The target is the copper chaperone PCu(A)C.

Target sequence: MKLGLALMLAMGTAAAHDYQVGELKIAHPWTRATPPAAKMGGVFLSVNNLSKEGDTLLKAESEVAEQAELHQMSMVDGVMKMRQVPSINVPASGEVKLAPGGLHIMLINLKQALKEGEKIPLKLTFAKAGTVEVKVRVEAMGSQGVAPGAAH

Starting minibinder: DEEYVSPKDRFFFIEASNILLGKNGIKKLFNFIKSEPNISIKVARELIKEYADKVPKMKKKAEKILKKLEEEQ

Computed backbone of the complex, before any changes:
Amino acid sequence: MKLGLALMLAMGTAAAHDYQVGELKIAHPWTRATPPAAKMGGVFLSVNNLSKEGDTLLKAESEVAEQAELHQMSMVDGVMKMRQVPSINVPASGEVKLAPGGLHIMLINLKQALKEGEKIPLKLTFAKAGTVEVKVRVEAMGSQGVAPGAAH
Amino acid sequence: DEEYVSPKDRFFFIEASNILLGKNGIKKLFNFIKSEPNISIKVARELIKEYADKVPKMKKKAEKILKKLEEEQ
């Protein structure tokens, strides 16, 4: 019998958890597996800001790529566009989502293909909260960030 | 293919395809392909075939866009 053990297993499983830096909670960092020889990868995550003051994601870095950039995809006049952005605002008492079709972190010149099931390191630097390292789960190549059926 | 596709343009195209096909956006993907200056229709067909091979759940939707692109030629 071990309610504590069951809780630890549940917390270990739900330790798809959240990273915290200052009053920012970072949730569910993930990326897609890449085909061999791919040079780019997109990273997605959510940032929930518990503070009454906004913050700003200034940069990202990962040892698995030569550099990382902050990017936005959007629909403009019915056409998808993608552009680099200098920073990503994190609203006061709010949330920003880096998700397919929107904001994302672009890993540039990957040193190796990203393989499903691996975790890769990512360092995030926020203007107020500072720097935090997260582990990014590599999901299937067609993942939308929620497994089919799991999206409910 | 006949023309170079930068890694960023390839990523963008595959990501756009993934998003639009995942939301039944075949018309939007078709319009995107027609308006994208950095990806020819020939290259777009090749990338969509590769995507369908690697993401089988989207294969039927990918076949629909391939058929529409073929009708343009």

All structures and binding changes here are computed from predicted interfaces, not measured.

## Variant 1

Binder Lys54, in helix 3, touches target Met141. How does K54L alter recognition of the target?

Predicted recognition is essentially unchanged, and the starting design remains the baseline. Leucine adds contact with target Pro35, to no evident benefit.

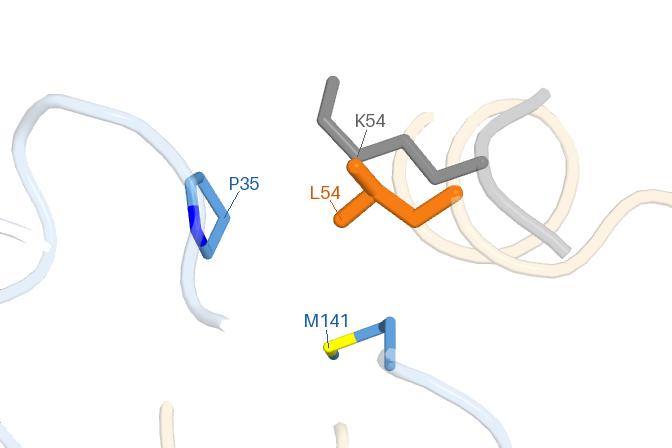
K54L beside target Pro35 and Met141, with the old side chain gray, the new orange and target residues blue. Each close-up shows one of several predicted models, with close polar atoms joined by dashes; the text follows the consensus of the predictions, so the two can differ.

## Variant 2

Binder Asn18, in helix 1, meets target Arg32 and makes a backbone hydrogen bond to Gln144; binder Asn38 has no steady target contact. True or false: N18I/N38E weakens binding.

True, predicted binding is far weaker. No reliable bound arrangement emerges, and neither swap can be blamed alone.

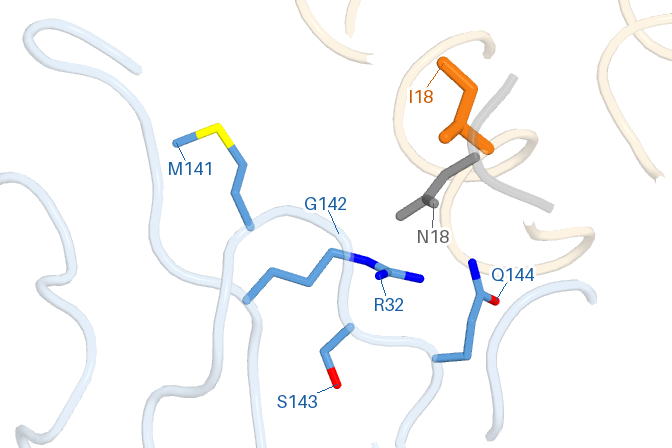
N18I overlaid on the baseline pose, near target Arg32 and Gln144.

## Variant 3

Binder Glu3 lies off the interface, while Asn18 meets target Arg32 and Gln144, and binder Lys54 meets target Met141. Is this binder improved by E3D/N18I/K54L?

It appears so in the prediction, and this becomes the baseline. Ile18 keeps asparagine's contacts and adds target Gly142; Leu54 adds target Pro35. Extra nonpolar packing may help, though no swap earns sole credit. N18I is evidently tolerable, casting suspicion on N38E.

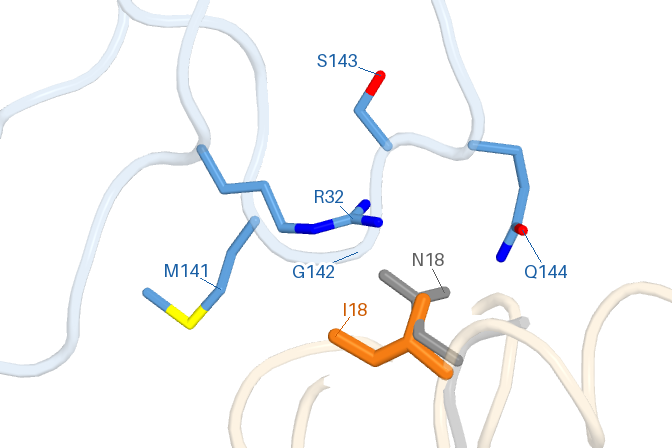
N18I beside target Arg32, Gly142 and Gln144.

## Variant 4

Binder Pro7, early in helix 1, rests against target Lys39 and Met40. Would adopting P7R improve our hit?

No, it is a large predicted setback, with no convincing complex. Placing a positive charge beside the target's lysine may be unfavorable.

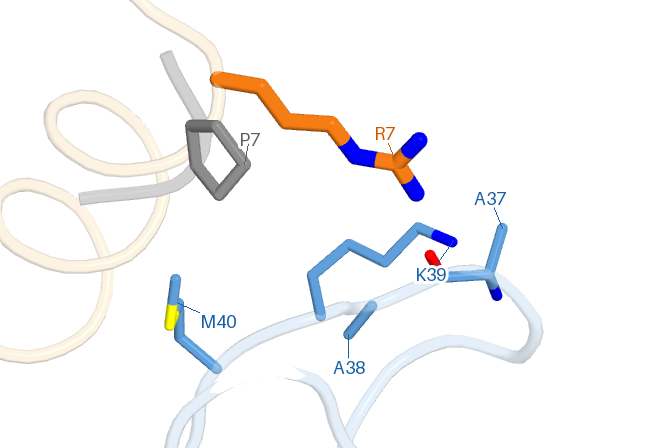
P7R overlaid on the baseline pose, near target Lys39 and Met40.

## Variant 5

Binder Leu54 touches target Pro35 and Met141. If the binder carried L54M, would binding get stronger?

No, it is predicted to weaken sharply. Methionine reaches the same partners, so the contacts do not explain the loss.

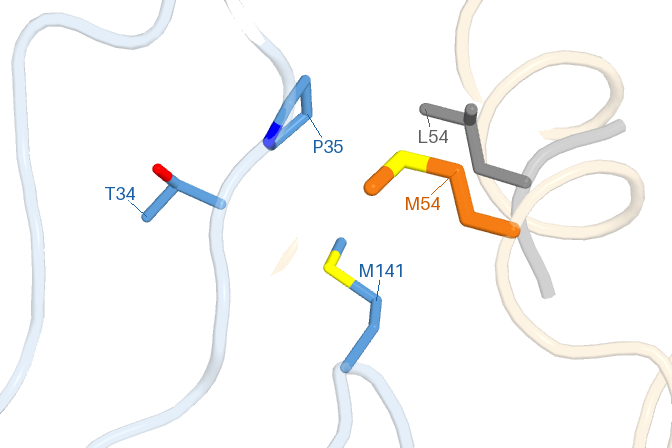
L54M beside target Pro35 and Met141.

## Variant 6

Binder Ile19, in helix 1, touches target Met73 and Pro100; binder Val43 and Arg45, in helix 3, lack steady target contacts. Does I19V/V43K/R45K disrupt association?

Yes, modelled association is severely disrupted. Each swap is conservative, yet the binder finds no dependable placement, and the culprit is unclear.

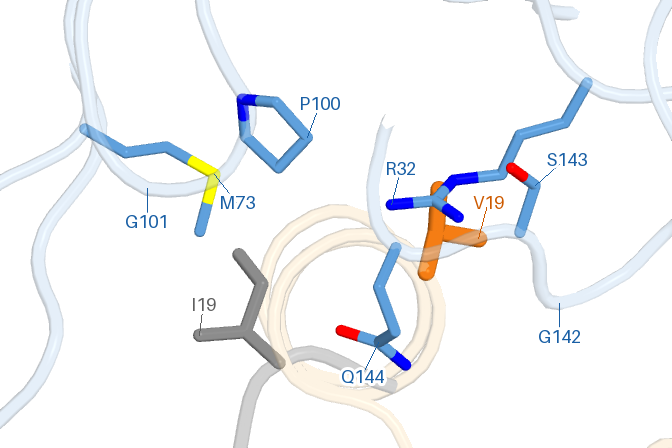
I19V overlaid on the baseline pose, near target Met73 and Pro100.

## Variant 7

Binder Ile19 meets target Met73 and Pro100, while binder Ile26 (helix 2) and Asn38 (a loop) sit outside the interface. How does I19V/I26V/N38E alter recognition?

Predicted recognition worsens greatly, leaving no trustworthy complex. Both I19V and N38E appear in earlier setbacks, so the cause stays ambiguous.

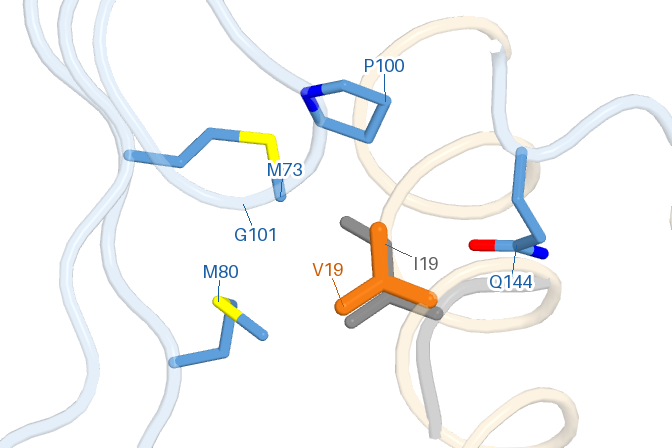
I19V near target Met73, Pro100 and Gly101.

## Variant 8

Binder Gly25 occupies a loop with no steady target contact, and Ile19 still touches target Met73 and Pro100. True or false: I19V/G25K makes a weaker binder.

False, it is predicted to bind more strongly, and both swaps join the baseline. Val19 keeps target Pro100 and trades Met73 for Gly101; binder Lys25 gains no partner. Credit cannot be divided, but the earlier I19V setbacks probably involve its companion swaps.

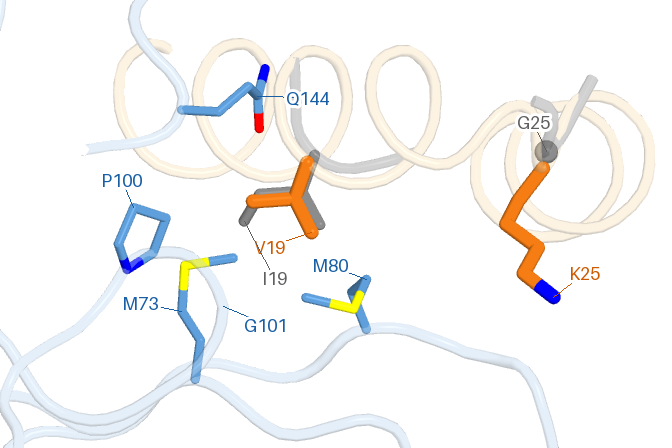
I19V/G25K with target Met73, Pro100 and Gly101.

## Variant 9

Binder Leu20, in helix 1, leans on target Met80. Is the binder improved by L20Q?

It appears not; predicted binding is far worse, with no settled placement. A polar amide probably cannot replace leucine against this hydrophobic neighbor.

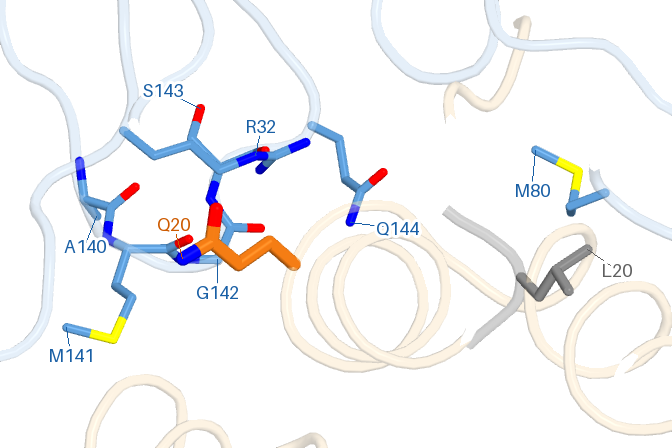
L20Q overlaid on the baseline pose, with target Arg32 and Met80.

## Variant 10

Binder Glu46, in helix 3, has no regular target partner. Would replacing the baseline with E46D improve our hit?

No, the prediction is a lateral change, and the baseline stays. Aspartate keeps the charge and remains off the interface.

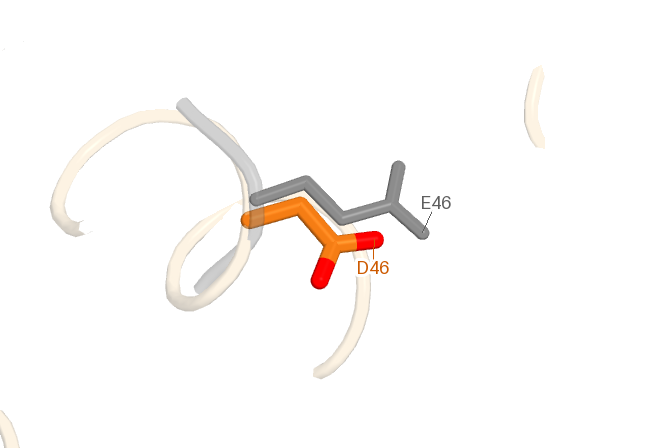
E46D, with no target residue close enough to draw.

## Variant 11

Binder Asp9 (helix 1) and Ile41 (helix 3) make no lasting target contact. Would D9L/I41K strengthen binding?

No, computed binding stays about the same, and neither swap is kept. The new side chains also miss the target, which may explain the indifference.

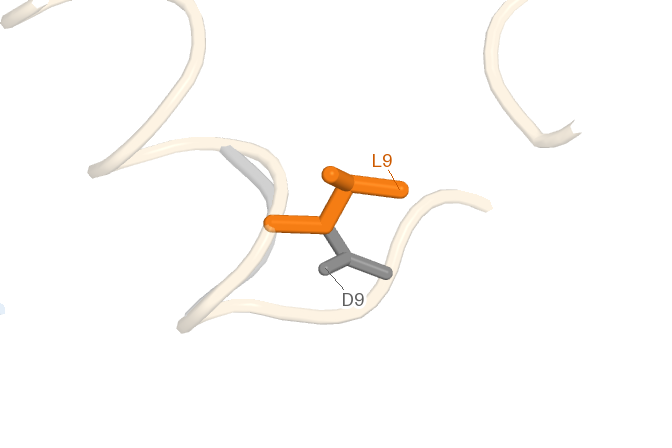
D9L, with no target residue close enough to draw.

## Variant 12

In helix 1, binder Phe11 covers target Met40, Gly41, Gly42, Met82, His104 and Met106. Binder Phe12 covers target Met73, Met80, Lys81 and Met82. Does F11Q/F12Y disrupt association?

Yes, predicted association suffers badly, and no credible complex forms. These strands, rich in methionine and glycine, probably favor flat nonpolar rings. Both swaps add polarity, but their effects are not separated.

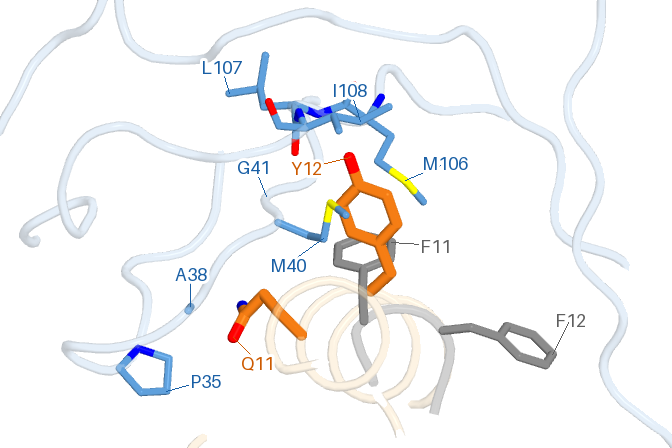
F11Q/F12Y overlaid on the baseline pose, near target Met40, Gly41 and Met106.

## Variant 13

Binder Ser17, in helix 1, has no steady target contact. How does S17L alter recognition?

Predicted recognition improves, and S17L enters the baseline. Leu17 gains no target partner, and binder Ala16 loses target Met80, so contacts do not explain the gain. Leucine favors helices more than serine does and may steady this one.

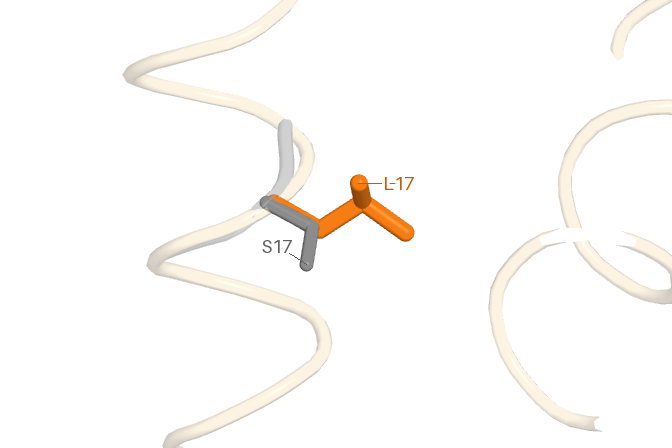
S17L, with no target residue close enough to draw.

## Variant 14

Binder Val19 sits against target Pro100 and Gly101. True or false: V19E weakens binding.

True, modelled binding is weaker. Glutamate retains only target Gly101, and its charge probably suits the nonpolar proline ring less well than valine does.

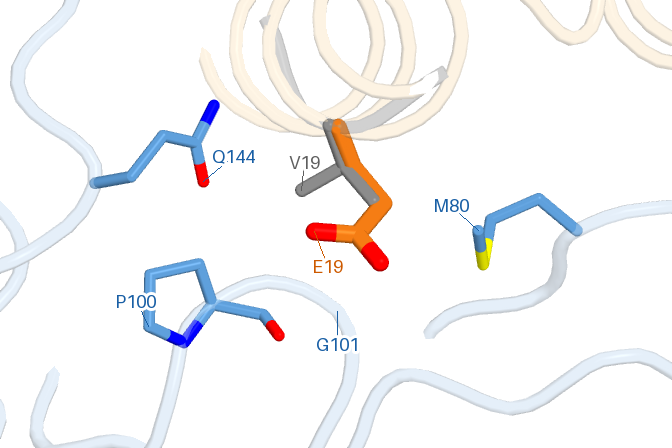
V19E beside target Pro100 and Gly101.

## Variant 15

Binder Lys8, in helix 1, forms a salt bridge with target Glu69 and touches Met106. Binder Phe12 meets target Met73, Met80, Lys81 and Met82. Is the binder improved by K8R/F12W?

It appears not; predicted binding worsens. Arg8 keeps the bridge but loses target Met106, while Trp12 loses target Met80 and Lys81. Either larger side chain may fit less snugly.

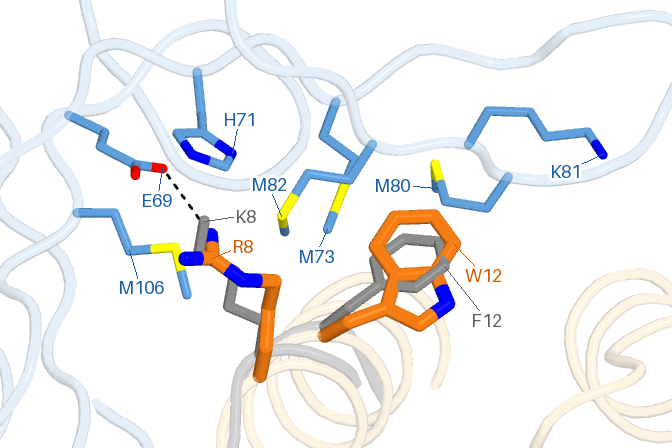
K8R/F12W with target Glu69, Met73, Met80 and Met82.

## Variant 16

Binder Phe11 and Phe12 cover the target's methionine-rich strands, and binder Lys28, in helix 2, grazes target Met75. Would adopting F11W/F12W/K28R improve our hit?

No, it is a predicted setback. The tryptophans keep the same partners, and Arg28 settles against target Met75. Binder Lys8 gains target Met40, while binder Tyr51 loses target Gly142. These contacts offer no clear explanation, though F12W is shared with the previous setback.

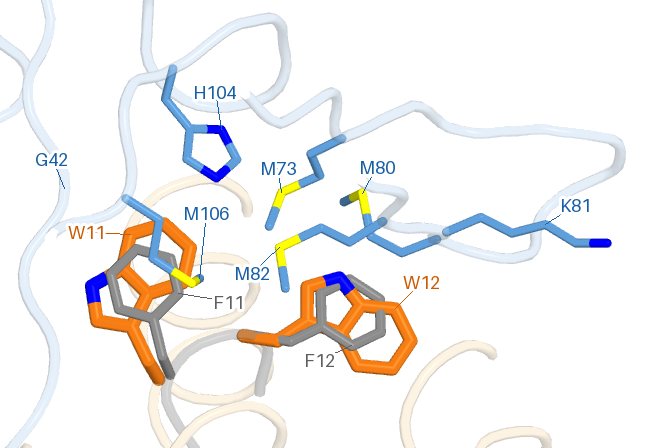
F11W/F12W with target Met73, Met82, His104 and Met106.

## Variant 17

Binder Pro7 touches target Lys39 and Met40. If the binder carried P7E, would binding get stronger?

No, expected binding barely shifts, so proline stays. Glutamate keeps both contacts. Its tolerance suggests that arginine's problem is charge or bulk rather than the loss of proline.

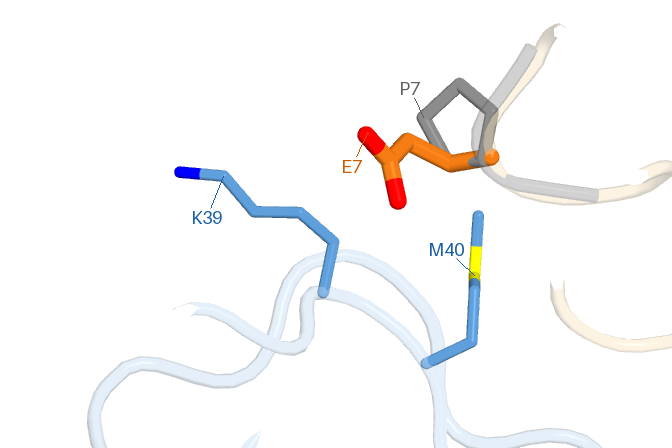
P7E beside target Lys39 and Met40.

## Variant 18

Binder Glu15, in helix 1, forms a salt bridge with target Arg32 and touches Met73. Binder Leu20 meets target Met80, and binder Ser35, in helix 2, brushes target Val79. Does E15F/L20T/S35P disrupt association?

Yes, computed association deteriorates greatly, with no reliable bound structure. Removing the bridging charge, shrinking the leucine or putting proline in a helix could each contribute.

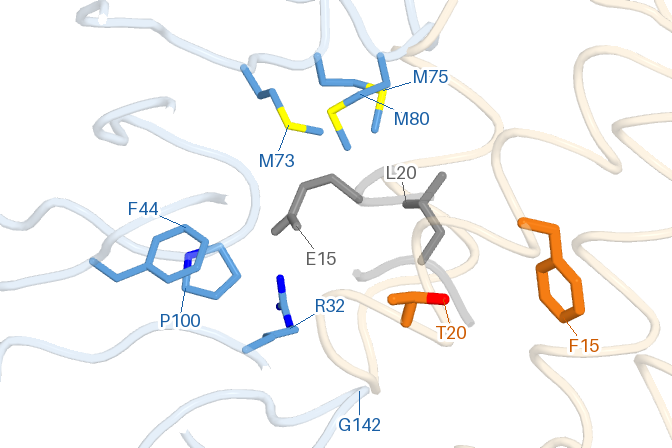
E15F/L20T overlaid on the baseline pose, near target Arg32, Met73 and Met80.

## What the predictions favor

The best design is variant 13, carrying E3D/S17L/N18I/I19V/G25K/K54L. Its interface is confidently modelled, and its predicted binding is far better than the starting design's.

Final sequence: DEDYVSPKDRFFFIEALIVLLGKNKIKKLFNFIKSEPNISIKVARELIKEYADLVPKMKKKAEKILKKLEEEQ

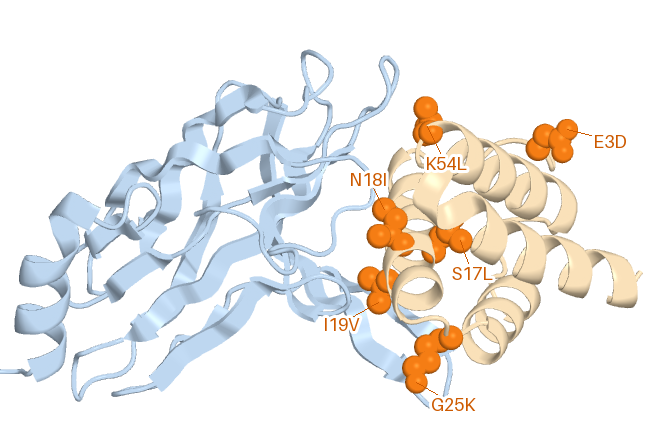
The final complex, with the target pale blue, the binder pale orange and side chains that differ from the start as orange spheres.

The predictions favor a binder whose first helix lays nonpolar side chains across the target's methionine-rich strands: phenylalanines at 11 and 12, and leucine at 20, which shares target Met80 with binder Phe32. Salt bridges accompany this patch, from binder Lys8 to target Glu69 and from binder Glu15 to target Arg32.

Against the target's loops, the favored binder places the aliphatic Ile18, Val19 and Leu54, although none is shown to help alone. Binder Leu17 does help alone, without steady target contact.

The single swaps to avoid in the binder are arginine at 7, glutamate at 19, glutamine at 20 and methionine at 54. More polar or larger residues at 11 and 12, loss of Glu15, and glutamate at 38 also look unfavorable, but that evidence comes only from combined swaps.